# Tuning an antibody against a TfoX-like protein

The target is a TfoX-like protein from Roseobacteraceae: MALGDSDIAFALELFEPLGDLTTRRMFGGMAIYHQGVIFALLRSDATLLLKAEGDFRARLEADGWDRWTHTRKNGTETSMPYYIIPSEVLDDPESASDLARASLDSR

The starting antibody Fv, numbered sequentially along each chain: VH: QVQLVQSGAEVKKPGASVKVSCKASGYNFLLSYIHWVRQAPGQGLEWIGKILPLVELIHFNQKFEDRATLTVDRSTSTVYMELSSLRSEDTAVYYCAKRKRYGMAYWGQGTTVTVSS VL: DIQMTQSPSSLSASVGDRVTITCRTSGNIYNKLAWYQQKPGKAPKLLIYNANTLEDAVPSRFSGSGSGTDYTLTISSLQPEDFATYYCQHYFGTSTTFGGGTKVEIK

Every structure and binding outcome here is computed, and none has been measured.

## Heavy-chain loops and the acidic surface

Briefly, what does heavy-chain R99H + R101N with light-chain T94S do to binding?

Prediction: It impairs it. In the template, the best design so far, R99 forms a salt bridge with target E94, R101 rests against target D91 and P93, and T94 grazes target D98. The candidate has no reliable pose, and no single substitution can be blamed.

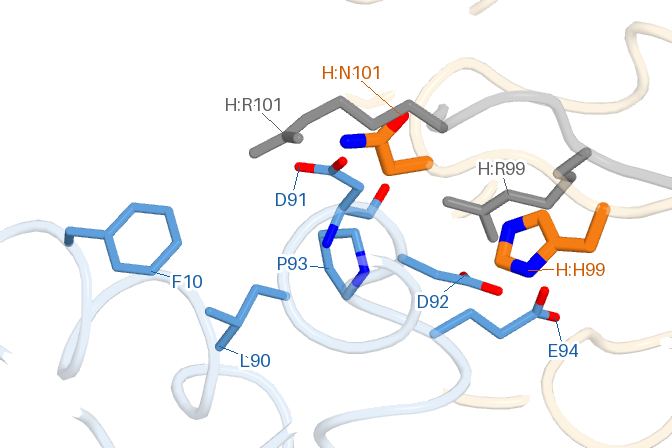
Heavy-chain R99H + R101N laid onto the earlier pose near target D91, P93 and E94, with old side chains gray, new ones orange and target residues blue. In every panel, a dashed line is a polar contact in that particular model; the discussion ignores those that don't recur across predictions.

Would heavy-chain S32Y be worth keeping?

Prediction: No, binding declines. S32 hydrogen-bonds to target D92, and with tyrosine the pose becomes uncertain. The ring may be too bulky here.

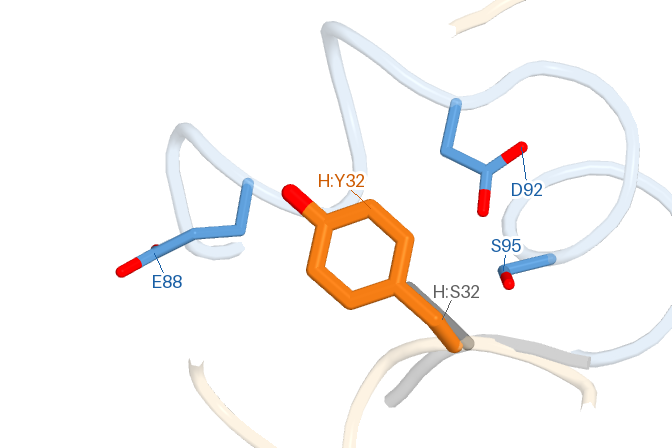
Heavy-chain S32Y beside target E88, D92 and S95.

How does heavy-chain L31T + L52Y + K100S change binding?

Prediction: It erodes binding severely. L31 lies against target E88 and V89, L52 against target S95 and L99, while K100 only brushes target D91. Trading both leucines for more polar residues may disrupt packing, but no dependable pose emerges to show it.

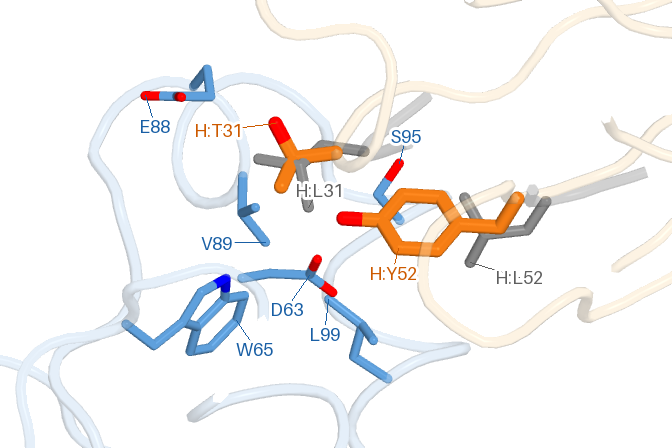
Heavy-chain L31T + L52Y near target E88, V89, S95 and L99.

Where does heavy-chain L57T stand relative to the template?

Prediction: Behind it. L57 leans on target D98, and the threonine candidate cannot be placed with confidence. A shorter, more polar side chain probably supplies too little packing surface.

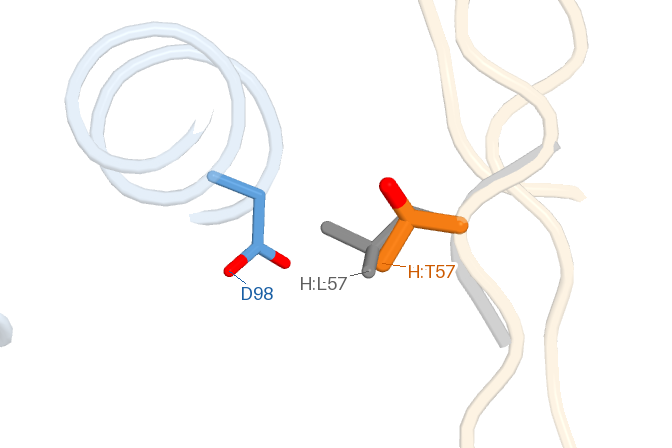
Heavy-chain L57T next to target D98.

## The light-chain edge and the central contacts

Would light-chain Y30N compromise the hold on the target?

Prediction: Unlikely; the hold probably tightens. This CDR-L1 tyrosine has no lasting contact, whereas asparagine just reaches target E16. An amide suits a carboxylate neighbour, though so faint a touch hardly explains the gain. The candidate becomes the template.

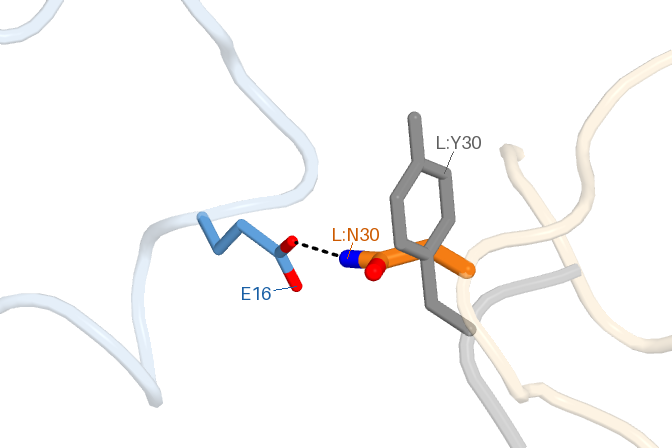
Light-chain Y30N near target E16.

Briefly, what does heavy-chain V55K do to binding?

Prediction: It impairs it greatly. V55, in CDR-H2, nestles against target F56 and L99, and lysine leaves no credible pose. This hydrophobic patch probably tolerates charge poorly.

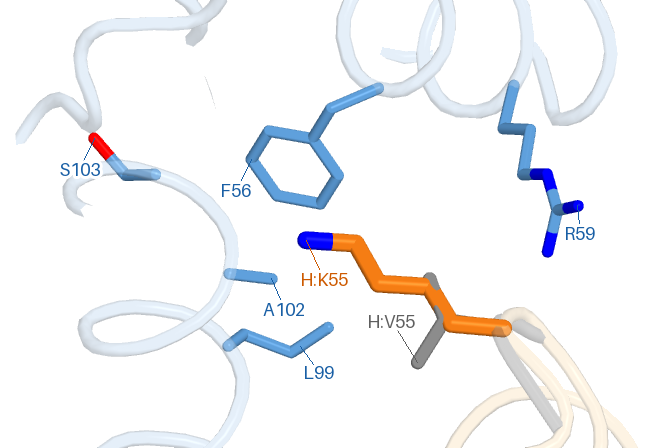
Heavy-chain V55K laid onto the earlier pose near target F56, R59 and L99.

If heavy-chain L54F + R99G + R101V were adopted, would it be worth keeping?

Prediction: No, binding falls sharply and the pose is unresolved. L54 contacts target D63, R99 pairs with target E94, and R101 by now pairs with target D91 and hydrogen-bonds to the L90 backbone. Removing both positive charges from an acidic surface could be costly, but so could the added ring.

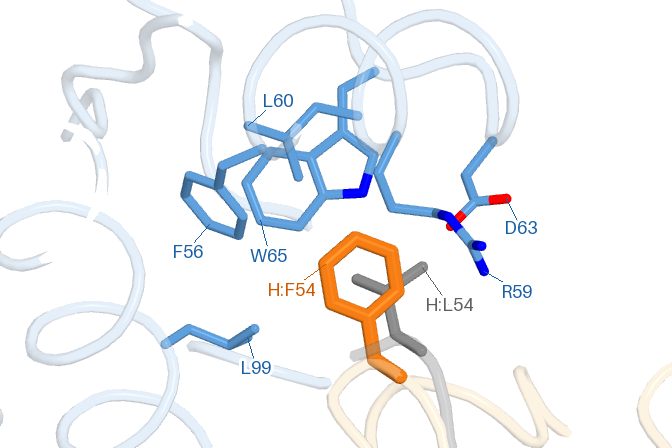
Heavy-chain L54F among target R59, L60, D63 and W65.

How does heavy-chain Y33R change binding?

Prediction: It erodes binding badly. Y33 lies across target E94, S95 and D98, hydrogen-bonding to D98. Arginine looks suited to these acids, yet yields no trustworthy pose, so fit seems to matter more than charge here.

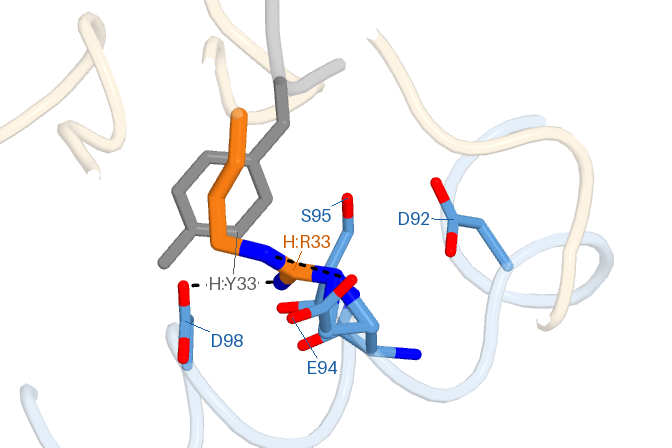
Heavy-chain Y33R facing target E94, S95 and D98.

## CDR-H1 and the surrounding loops

Where does heavy-chain L31E stand against the template?

Prediction: Far ahead. L31 sits against target W65, P86, E88 and V89. Glutamate keeps most of that packing and the backbone hydrogen bond to target S95, and adds a hydrogen bond to W65, despite approaching the like-charged target D63.

Heavy-chain N28 gains a bond to D63 and Y27 meets E88, while S32 switches from target D92 to E88 and H59 releases target D98. This wider rearrangement may contribute to the gain. The candidate becomes the template.

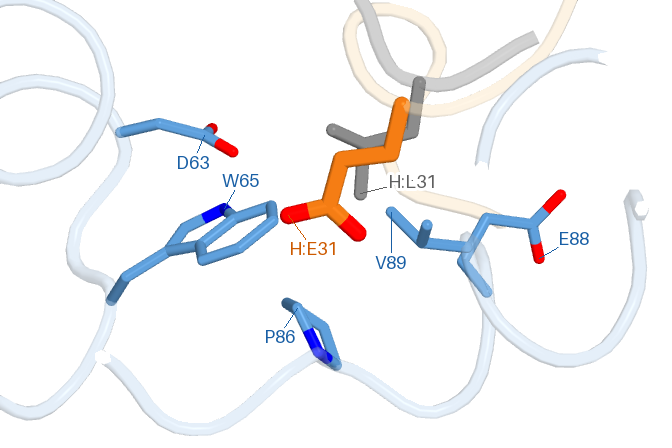
Heavy-chain L31E among target D63, W65, P86, E88 and V89.

Would heavy-chain L30M + E31L + Y33N compromise the hold?

Prediction: Unlikely; it should tighten. Position 30 still only skims target D63. The restored leucine covers target W65, E88 and V89 without placing an acid beside D63. N33 covers less than tyrosine but keeps the hydrogen bond to target D98.

Heavy-chain K50 gains a salt bridge to D98, S32 returns to target D92, and R101 bonds to the target D91 backbone, while the new Y27 and N28 contacts vanish. The credit belongs to the combination, which becomes the template.

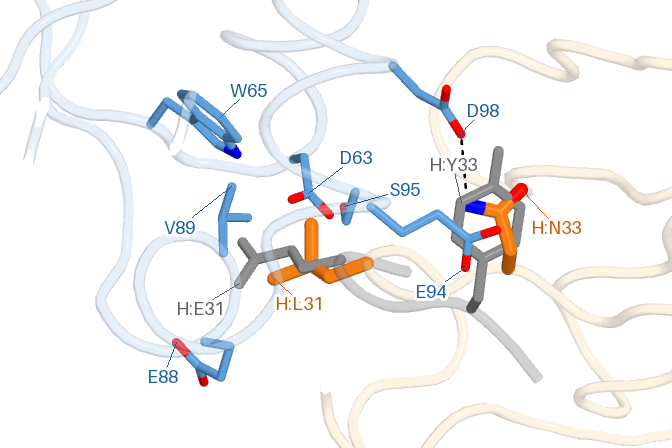
Heavy-chain E31L + Y33N near target W65, V89, E94 and D98.

Briefly, what does light-chain G93D do to binding?

Prediction: Essentially nothing. Neither residue at this CDR-L3 position keeps in touch with the target, and the template stays.

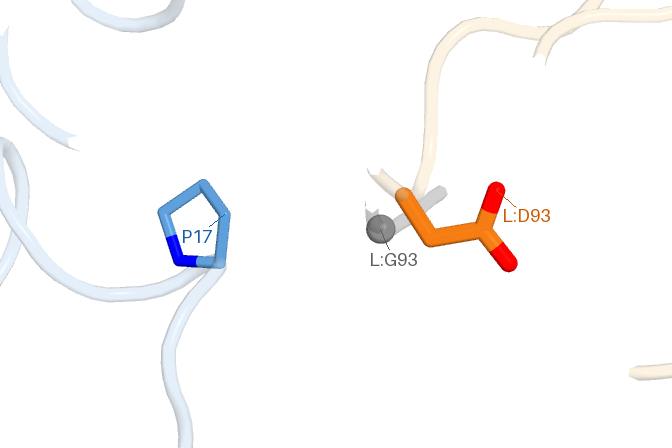
Light-chain G93D with target P17.

Would heavy-chain L31I + S32A + L52F be worth keeping?

Prediction: No, binding declines. I31 trades target W65 for P86, and alanine lacks the hydroxyl that bonds to target D92. F52 spreads from target L99 onto S95 and D98, but heavy-chain V55 loses L99. Heavy-chain R101 gains a salt bridge to target D91 while losing that residue's backbone and P93. The losses apparently outweigh the gains.

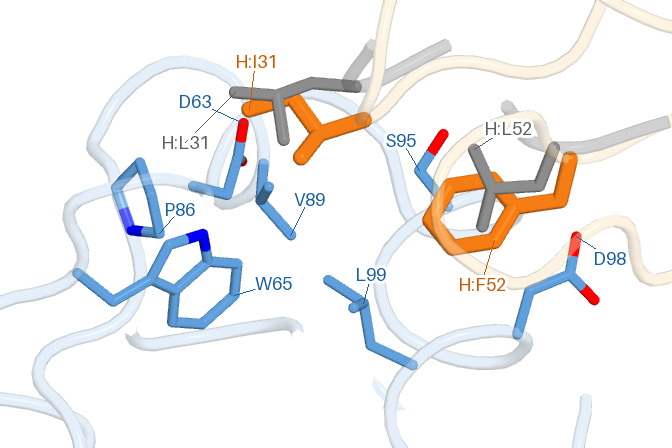
Heavy-chain L31I + L52F near target W65, P86, D98 and L99.

How does heavy-chain N33R + V55D with light-chain K32G change binding?

Prediction: It erodes binding heavily, leaving no convincing pose. Arginine replaces the amide bonded to target D98, aspartate brings charge to target F56 and L99, and glycine removes a salt bridge to target E16. Any of these could be responsible.

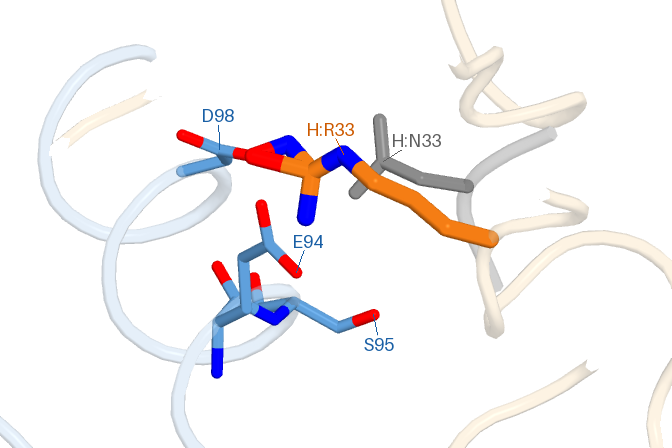
Heavy-chain N33R facing target E94, S95 and D98.

## CDR-H2 and its neighbours

Where does heavy-chain L31V + L54A + L57Y stand relative to the template?

Prediction: Far behind. V31 loses target E88 and the backbone bond to target S95. A54 gives up target D63 and W65 and a backbone bond to target R59, and heavy-chain S32 lets go of target D92. Y57 reaches beyond target D98 to R101, A102 and D105, but that seemingly cannot offset shrinking both leucines around W65.

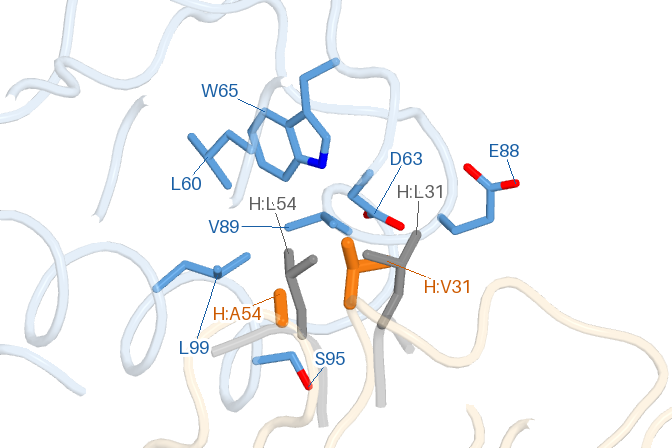
Heavy-chain L31V + L54A around target D63, W65, E88 and V89.

Would heavy-chain L57I compromise the hold?

Prediction: Unlikely; it stays about the same. Contact shifts from target D98 to A102. Given the threonine result, hydrophobic bulk seems to matter more than the exact partner. The template keeps leucine.

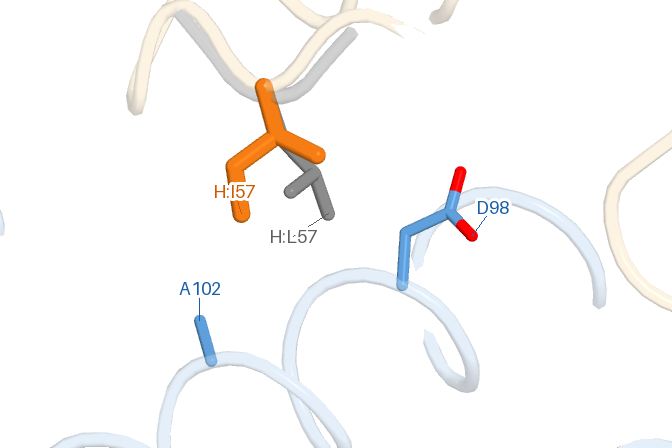
Heavy-chain L57I near target D98 and A102.

Briefly, what does heavy-chain L52N + V55W + Y102I do to binding?

Prediction: It impairs it greatly. N52 scarcely reaches target L99. W55 spreads over target D55, F56, R59 and A102 but leaves L99, which heavy-chain L54 picks up while losing its bond to R59. I102 and heavy-chain R101 both lose target P93. The larger ring appears not to make up for these losses.

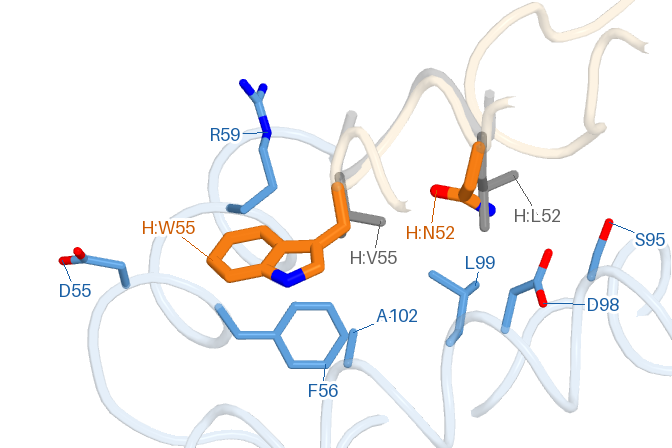
Heavy-chain L52N + V55W near target F56, R59, L99 and A102.

If heavy-chain R99F were adopted, would it be worth keeping?

Prediction: Not especially; binding barely changes, and the template stays. Phenylalanine only grazes target E94, so the salt bridge goes, while heavy-chain E56 gains one with target R59. The original bridge looks dispensable, perhaps because of this compensation or because heavy-chain H35 and K50 also hold E94.

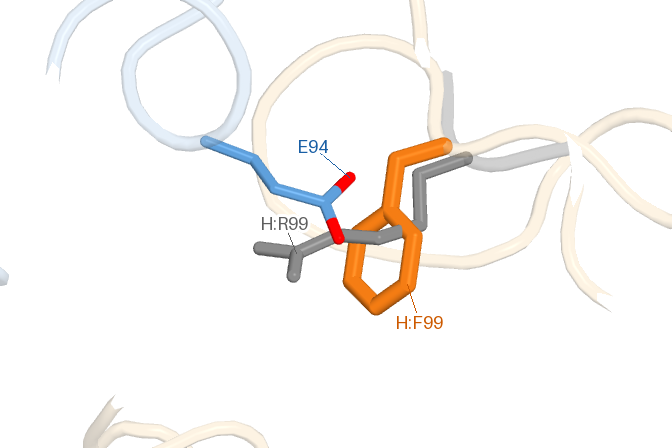
Heavy-chain R99F beside target E94.

## What this target wants

The best design carries heavy-chain L30M + Y33N and light-chain Y30N, and is predicted to bind far better than the start: VH: QVQLVQSGAEVKKPGASVKVSCKASGYNFMLSNIHWVRQAPGQGLEWIGKILPLVELIHFNQKFEDRATLTVDRSTSTVYMELSSLRSEDTAVYYCAKRKRYGMAYWGQGTTVTVSS VL: DIQMTQSPSSLSASVGDRVTITCRTSGNINNKLAWYQQKPGKAPKLLIYNANTLEDAVPSRFSGSGSGTDYTLTISSLQPEDFATYYCQHYFGTSTTFGGGTKVEIK

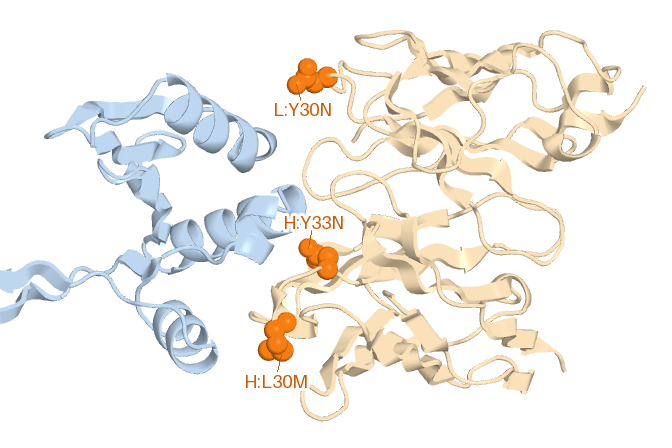
The final complex, with the target pale blue, the binder pale orange and side chains that differ from the start as orange spheres.

The predictions favor polar partners for the target's acids. Heavy-chain S32 bonds to target D92, while N33, H35 and K50 engage target E94 and D98. Heavy-chain R101 and Y102 cover target D91 and P93. Light-chain N30 and K32 hold target E16 through a hydrogen bond and a salt bridge.

They also favor medium-sized aliphatic residues: heavy-chain L52 and V55 around target L99 and F56, L54 against target W65, and leucine or isoleucine at 57. Heavy-chain 31, facing W65 and V89, accepts leucine or glutamate, the better choice seemingly depending on its neighbours. Heavy-chain 99 and light-chain 93 show some freedom.

The predictions argue against tyrosine at heavy-chain 32, arginine at 33, charge at 55 and threonine at 57. Shortening heavy-chain 31 or 54, or replacing R101, also looks risky, though these changes appear only in combinations.